# Designing a minibinder against a bacterial DUF5069 protein

The starting design is a 68-residue minibinder that lays two helices across a bacterial DUF5069 domain-containing protein. Every structure and binding outcome described here is a computed prediction, not a measurement.

Target sequence: MAYPRSPRDQERDMYYFPRMTDKIRLHLKGELDEDYLEQFGNGFDGRCCAFLKVDHADVIAQVKAGKSDTEVLTWCFESGHSATEDDILMFNAFMSKRGWRDDTSDYIAEIKARNNISDRDDIQTFFDLIEADEERI

Starting binder sequence: SLKQYSKQDLIDMAVDKALGEFKKEVKSYPGFDKSNPKDYKFYKKLEQKYFDKVVAGFYKLLSKRDAE

This is the structural model for those sequences.
């Protein structure tokens, strides 16, 4: 089973975006694992779309049109949020630190306990949990 | 003085200021359950408000630093 791209992969210095489009491409091919369907277009996908001020359905349409990640992101900047370098810096910080000493930190600890990985100090954020679950760390 | 701080430091400061209020708002609903679709939708509104406050806070600090 192929995992989606890492949430730490970047397009134009923006974290997560390549993972969102990769999940779309896998879904369109019927290759996205059932485990990813609940949060498809939600969760971090939803946060990414909210930042870009576009609808996930419209991003799907751009991918269906055969656009590369660069072309899809260009479309997002032109049609939604023309994000500055500083906007992207803030988005990256928010996404990559989600779970670290915030309102979801106890939930992270609960997941780690359930999976017998409470001793993994390299797992502190949701990005870290994704990387561990998908066997990249 | 703000001139000693990097942009990442200013973002961290904006997060620290906004996070307490966000946590208070979430806790104001003690029966809150994210698995409930209505509660999840409300949580996402609060999360968006929190993100917007971080953005506003960062740009306020950045403007103040650049004016020093």
């Amino acid at each position: 089973m192929a995992y989606p791209r890492s949430p730490r992969d970047q397009e134009r210095d923006m974290y997560y975006f390549p993972r969102m489009t990769d999940k779309i491409r896998l879904h369109l091919k019927g290759e996205l694992d059932e485990d990813y369907l609940e949060q498809f277009g939600n969760g971090f996908d939803g946060r990414c779309c909210a930042f870009l001020k576009v609808d996930h359905a419209d991003v799907i349409a751009q991918v269906k049109a055969g656009k590369s990640d660069t072309e899809v992101l260009t479309w997002c900047f032109e049609s939604g949020h023309s994000a500055t370098e500083d906007d992207i810096l803030m988005f990256n910080a928010f996404m990559s630190k989600r779970g670290w000493r915030d309102d979801t930190s106890d939930y992270i600890a609960e997941i780690k306990a359930r999976n017998n990985i409470s001793d993994r100090d390299d797992i502190q954020t949701f990005f870290d949990l994704i990387e561990a679950d998908e066997e990249r760390i | 003085s703000l001139k000693q701080y990097s942009k990442q430091d200013l973002i961290d400061m904006a997060v620290d200021k906004a996070l307490g209020e966000f946590k208070k708002e979430v806790k104001s609903y003690p029966g809150f359950d994210k698995s409930n679709p209505k509660d999840y939708k409300f949580y996402k509104k609060l999360e968006q408000k929190y993100f917007d406050k971080v953005v506003a806070g960062f740009y306020k600090l950045l403007s103040k630093r650049d004016a020093e």

On binder helix 1, Ile11 rests against target Leu89, Met90 and Ala93, flanked by salt bridges from Lys7 to target Asp86 and from Asp12 to target Lys97. Helix 2 covers target Met90 and Phe94 with nonpolar side chains, while its Tyr43, Glu47 and Gln48 meet a charged patch of target Arg47, Arg98 and Asp103.

Each design makes one mutation in the binder and is compared with the current lead, initially the starting design.

## Helix 1 and the connecting loop

Is p.Gly20Ala, in helix 1, predicted to let the binder engage the target more strongly?

Result: No, about as strongly. Alanine generally suits a helix better than glycine, but neither keeps steady contact with the target here. The lead stays.

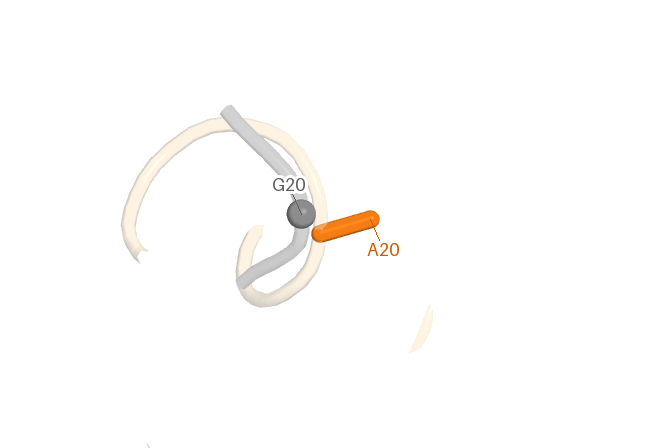
Close-up of p.Gly20Ala, with no target residue near enough to draw; these views show old side chains in gray, new ones in orange and target residues in blue. Here and below, any dashes link polar atoms that lie close in one sampled model; a bond that most other predictions lack is treated as absent in the text.

Would p.Asn36Asp, in the loop, be a gain or a loss for predicted binding?

Result: Neither one. Neither the amide nor the acid has a steady partner on the target, which probably explains why the added charge matters little. Asn36 remains.

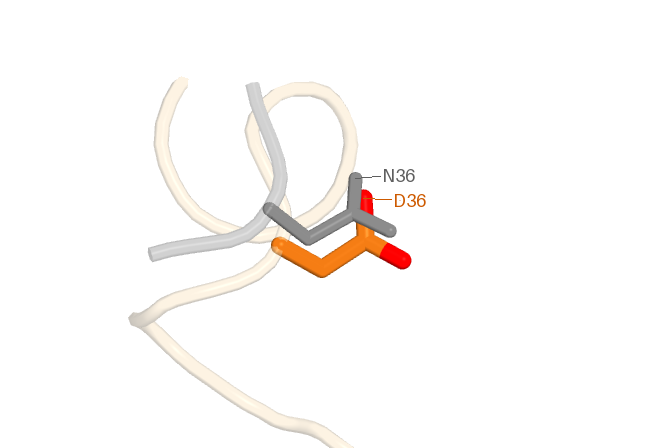
Close-up of p.Asn36Asp, with no target residue within drawing range.

## Helix 2 and the loop before it

Does p.Tyr59Leu improve predicted binding, or is it a liability?

Result: It's a large liability. Binder Tyr59 hydrogen-bonds to target Thr84 and Asp87 and lies against Asp86. Leucine, shorter and lacking a hydroxyl, makes no lasting contact, so the position appears to need tyrosine's reach, its polarity or both.

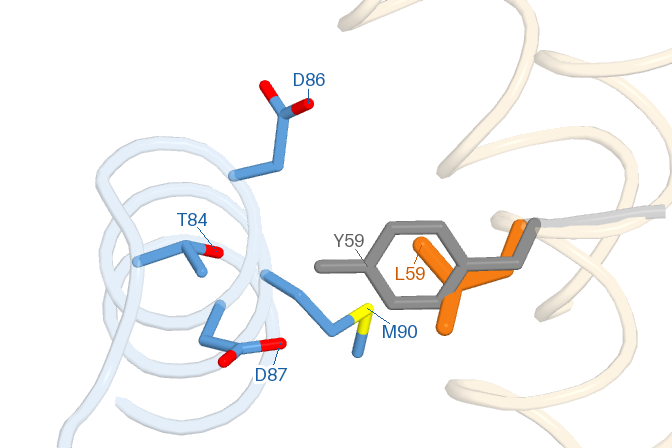
p.Tyr59Leu beside target Thr84, Asp86, Asp87 and Met90.

Is p.Glu47His expected to help or hurt?

Result: It hurts badly. Binder Glu47 forms salt bridges with target Arg47 and Arg98. Histidine sits against target Phe94 and Arg98 but offers no negative charge, and the lost pairing is a likely cost. The lead keeps its glutamate.

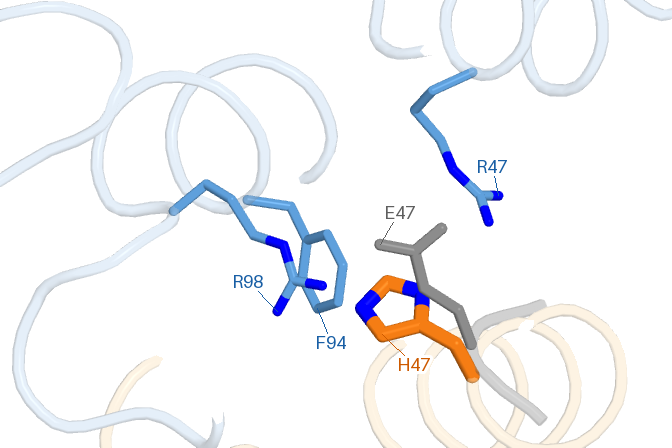
p.Glu47His with target Arg47, Phe94 and Arg98.

Does p.Lys34Leu, in the loop, disrupt the binder's modelled association with the target?

Result: No, association is promoted, and this design becomes the current lead. Binder Lys34 only grazes target Thr104, leucine has no steady contact, and binder Tyr43 loses its packing against target Asp103. The contacts do not explain the gain.

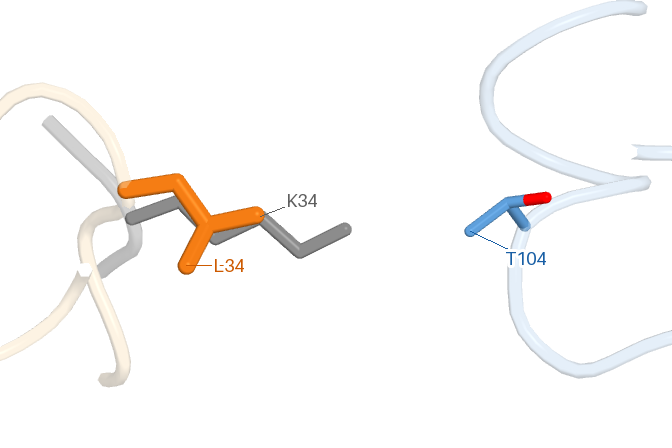
p.Lys34Leu near target Thr104.

Will p.Gln48Arg let the binder engage the target more strongly in the prediction?

Result: No, far less strongly. Binder Gln48 hydrogen-bonds to target Arg47, whereas arginine finds no steady partner. A neutral amide can accept a hydrogen bond from an arginine; another arginine cannot, and may be repelled. Gln48 stays.

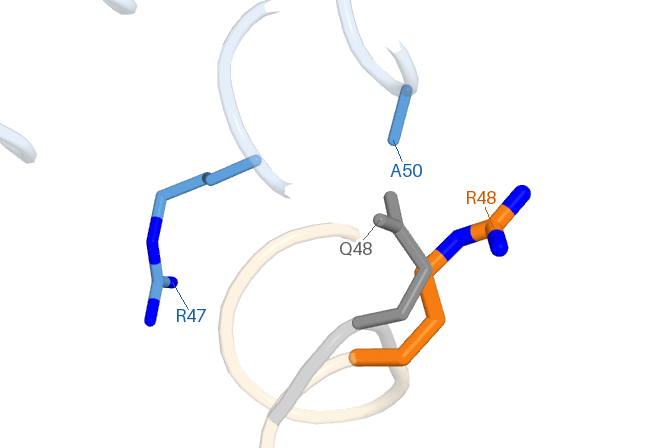
p.Gln48Arg beside target Arg47 and Ala50.

Would p.Glu47Thr be a computed gain or loss?

Result: A large loss. In the current lead, binder Glu47 pairs with target Arg47 and Arg98 and leans on Phe94. Threonine hardly reaches any of them, and is probably too short as well as uncharged.

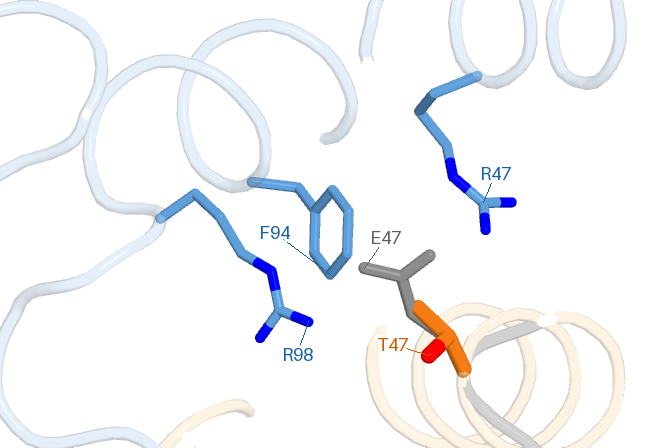
p.Glu47Thr with target Arg47, Phe94 and Arg98.

## Packing along both helices

Does p.Ile11Ala improve modelled binding, or is it a liability?

Result: It improves binding, and joins Leu34 in the current lead. Binder Ile11 touches target Leu89, Met90 and Ala93, while alanine touches only Leu89. However, binder Val15 now meets target Ala93 and Lys97, and binder Asp16 takes over from Asp12 in the salt bridge to Lys97. A smaller side chain seems to let helix 1 settle differently, engaging its next turn.

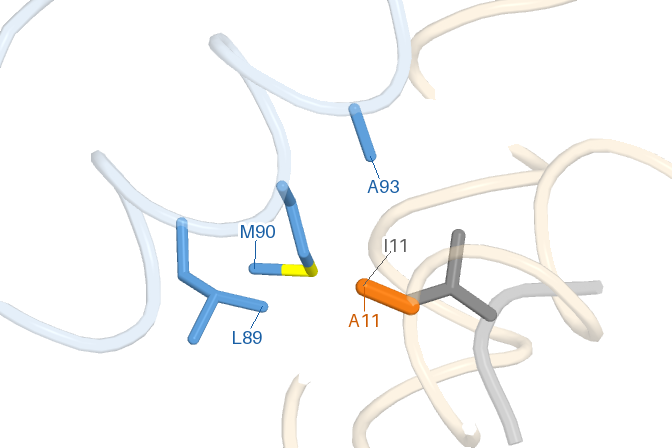
p.Ile11Ala against target Leu89, Met90 and Ala93.

Is p.Tyr43Glu, in helix 2, predicted to help or hurt?

Result: It hurts. Binder Tyr43 hydrogen-bonds to target Arg98 and Asp103. Glutamate gains a salt bridge to Arg98 but brings its negative charge close to Asp103. A neutral hydroxyl, able to donate and accept hydrogen bonds, likely suits these oppositely charged neighbors better. Tyr43 is retained.

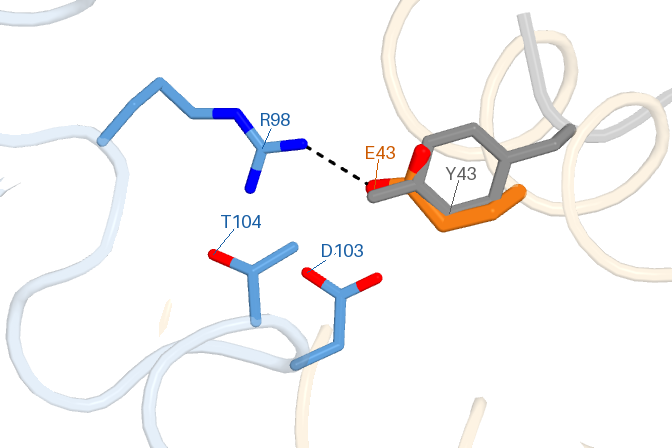
p.Tyr43Glu among target Arg98, Asp103 and Thr104.

Is p.Phe58Arg, in helix 2, expected to disrupt association?

Result: Yes, severely. Binder Phe58 lies against target Asp86 and Met90. Arginine might seem a natural partner for Asp86, yet it holds no steady contact, and binder Lys7 also loses its packing there. The ring's fit against Met90 probably matters more than the opportunity to pair charges.

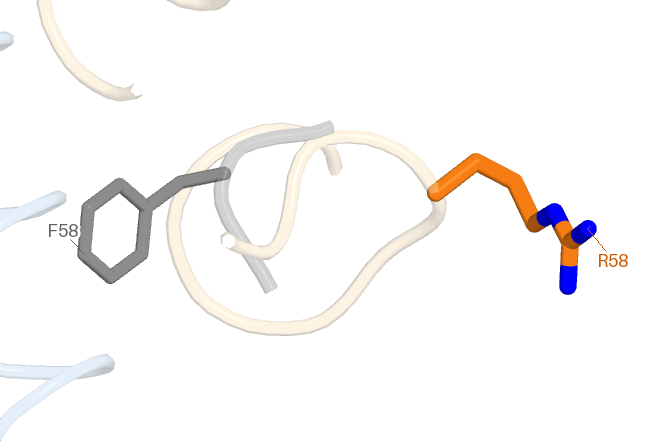
p.Phe58Arg, with the old binder laid onto the new pose and no target residue near enough to draw.

Is p.Lys64Leu, late in helix 2, predicted to make the binder engage more strongly?

Result: No, about as strongly. Neither side chain settles on the target. Binder contacts around target Met90 reshuffle, with Val54 arriving as Val55 and Tyr59 leave, but the lead is unchanged.

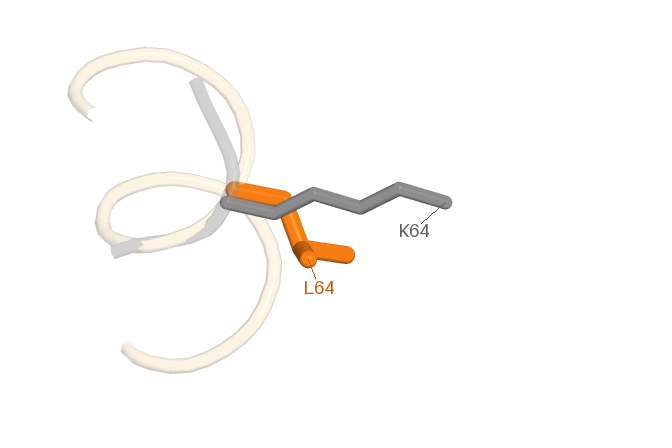
Close-up of p.Lys64Leu, with no target residue in range.

## Around target Asp86 and Leu89

Would p.Ala11Leu be a gain or a loss for predicted binding?

Result: A large loss. Leucine extends alanine's contact with target Leu89 to Met90 and Ala93, but binder Val15 comes away from Ala93 and Lys97. The bulkier side chain may prop helix 1 off the surface, trading its neighbor's fit for its own.

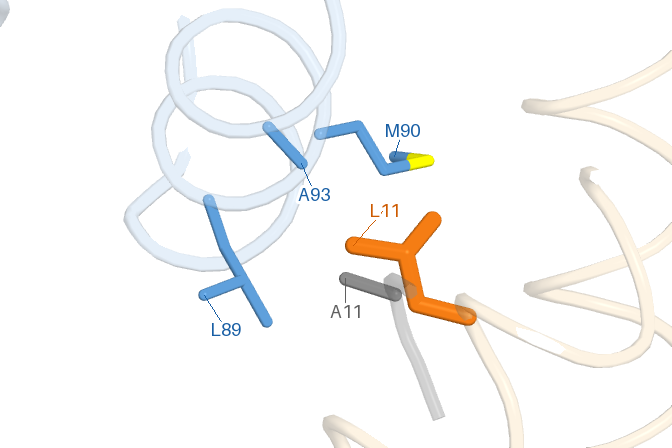
p.Ala11Leu against target Leu89, Met90 and Ala93.

Does p.Ala11Met improve computed binding, or is it a liability?

Result: It's a large liability. Methionine also spreads across target Leu89, Met90 and Ala93. Binder Val15 again loses its contacts, and the salt bridge to target Lys97 reverts from binder Asp16 to Asp12. Flexibility apparently cannot make up for excess size, and Ala11 stays.

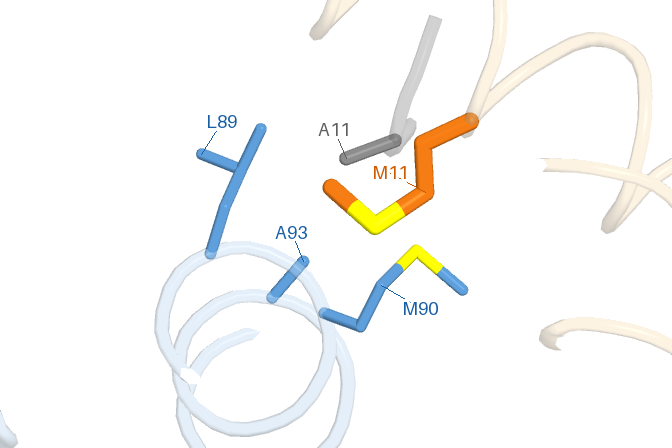
p.Ala11Met against target Leu89, Met90 and Ala93.

Does p.Leu62Phe, in helix 2, help or hurt in the prediction?

Result: It hurts badly. Binder Leu62 only brushes target Asp86, and with phenylalanine the binder cannot be placed reliably on the target. The ring may crowd the interface or the binder's own helices, but there are no dependable contacts to tell which.

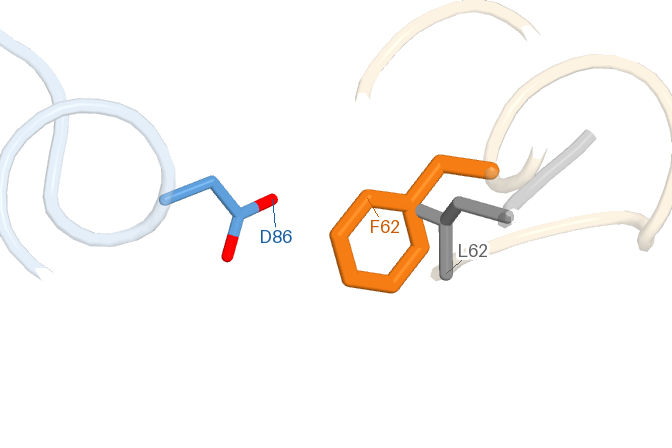
p.Leu62Phe near target Asp86, with the variant laid onto the earlier design's pose.

## The charged patch and the target's helical face

Does p.Glu47Arg disrupt the modelled association?

Result: Yes, association is disrupted. The salt bridges to target Arg47 and Arg98 disappear, and the binder's new arginine lies against target Phe94 and the like-charged target Arg47. Every replacement tried here removes the acid and does worse, suggesting that its charge matters. Arginine costs less than histidine or threonine did, perhaps because binder Val15 and Leu19 gain contact with target Phe94.

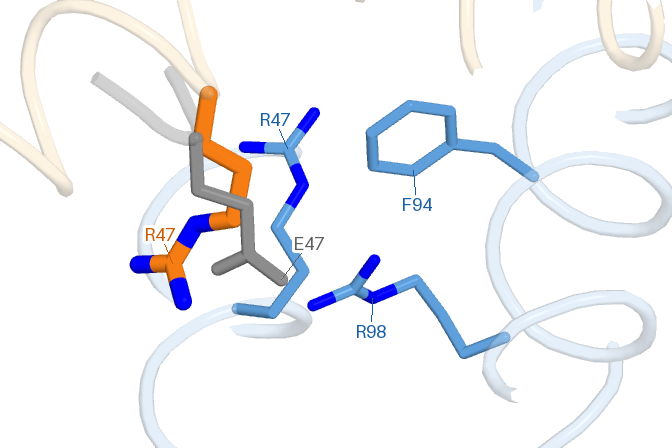
p.Glu47Arg with target Arg47, Phe94 and Arg98.

Will p.Val26His, in helix 1, let the binder engage more strongly in the model?

Result: No, far less strongly. Binder Val26 just skims target Asp103, and the histidine design has no trustworthy position on the target. A larger, polar ring may fit poorly here, though the contacts cannot establish that. Val26 remains.

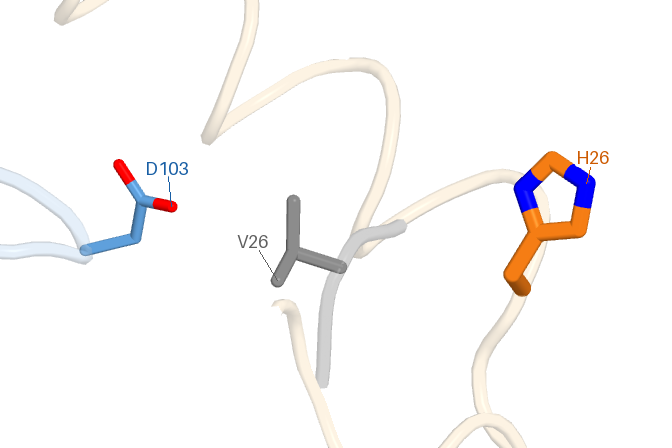
p.Val26His near target Asp103, with the variant laid onto the earlier design's pose.

Would p.Ala11Val be a predicted gain or loss?

Result: A gain, and the design becomes the current lead. Valine keeps alanine's contact with target Leu89 and adds Met90. Binder Val15 stays on target Ala93 and Lys97 and, along with Leu19, reaches Phe94, although binder Glu47 gives up its salt bridge to target Arg47. Valine seems large enough to fill the space without displacing the next turn, as isoleucine, leucine and methionine appear to do.

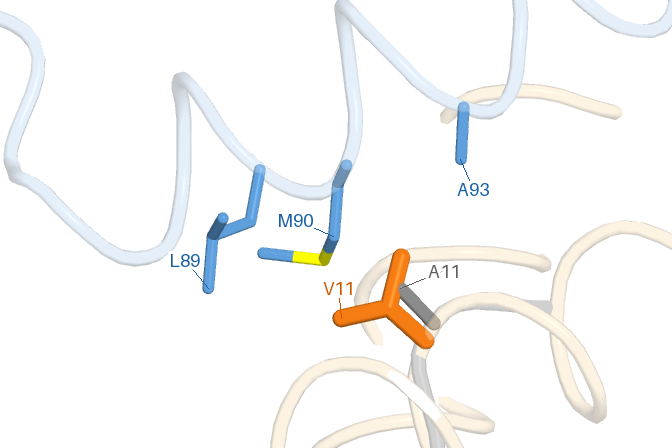
p.Ala11Val against target Leu89, Met90 and Ala93.

Does p.Lys7Asp, in helix 1, improve predicted binding, or is it a liability?

Result: Neither; it's neutral. Binder Lys7 forms a salt bridge with target Asp86 and touches Leu89. Aspartate loses these contacts and puts a like charge near Asp86. The tolerance suggests that this pairing contributes little, as is common for exposed salt bridges. The lead keeps Lys7.

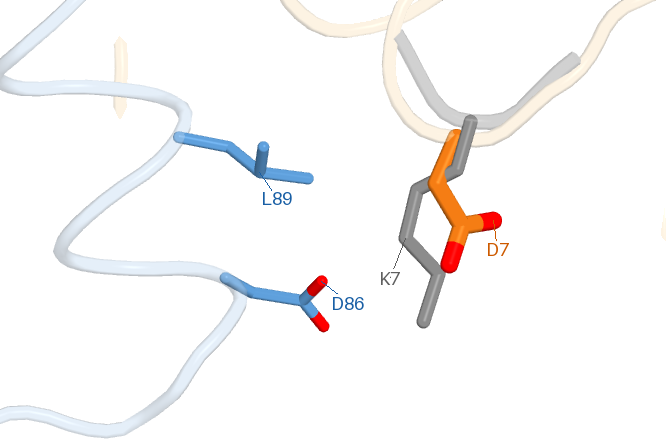
p.Lys7Asp beside target Asp86 and Leu89.

Is p.Phe58Tyr expected to help or hurt?

Result: Neither. Tyrosine preserves the ring's packing against target Asp86 and Met90 and adds a hydrogen bond to Asp86. That bond may merely replace one with water, leaving the aromatic ring to do the work. Phe58 stays.

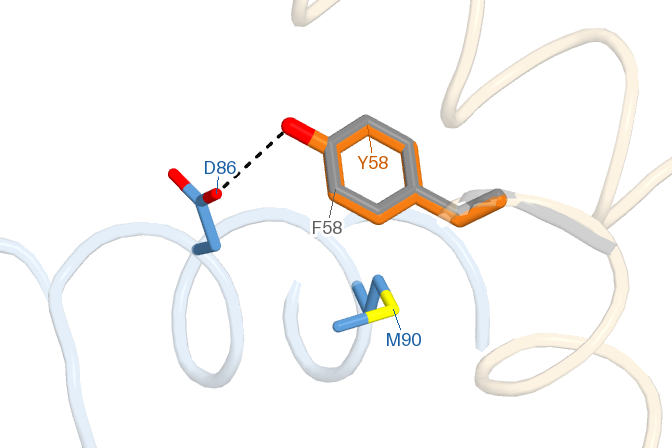
p.Phe58Tyr against target Asp86 and Met90.

## What this target wants from a binder

The best design overall is p.Ile11Val/p.Lys34Leu. It is predicted to bind far better than the starting design, with a confidently modelled interface.

Final binder sequence: SLKQYSKQDLVDMAVDKALGEFKKEVKSYPGFDLSNPKDYKFYKKLEQKYFDKVVAGFYKLLSKRDAE

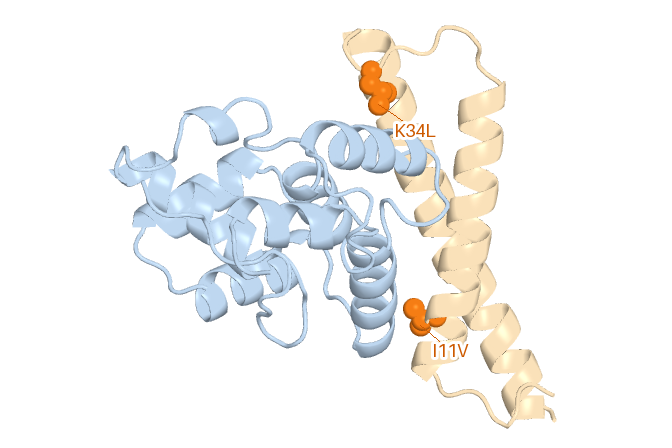
The final complex, with the target in pale blue, the binder in pale orange and the side chains that differ from the start as orange spheres.

The predictions favor close nonpolar packing over target Leu89, Met90, Ala93 and Phe94. Binder position 11 does best with a small side chain, valine ahead of alanine, which appears to let Val15 and Leu19 lie against the target. Position 58 favors an aromatic ring, either phenylalanine or tyrosine. Position 59 favors tyrosine over leucine, although in the final design it packs against Met90 without its original hydrogen bonds. Binder Phe51, Val54 and Val55 complete this surface but were not varied.

At the charged patch, the predictions favor an acid at binder position 47 to pair with target Arg98, a neutral amide at 48 for target Arg47, and tyrosine at 43 to link target Arg98 and Asp103. Leucine is preferred to lysine at loop position 34, for reasons the contacts leave open. Binder positions 7, 20, 36 and 64 tolerate the substitutions tried.

The changes to avoid, on these predictions, are long side chains at binder position 11, loss of the acid at 47, arginine at 48 or 58, and glutamate at 43. Histidine at 26 and phenylalanine at 62 also fare badly, so a residue that hardly touches the target is not necessarily free to change.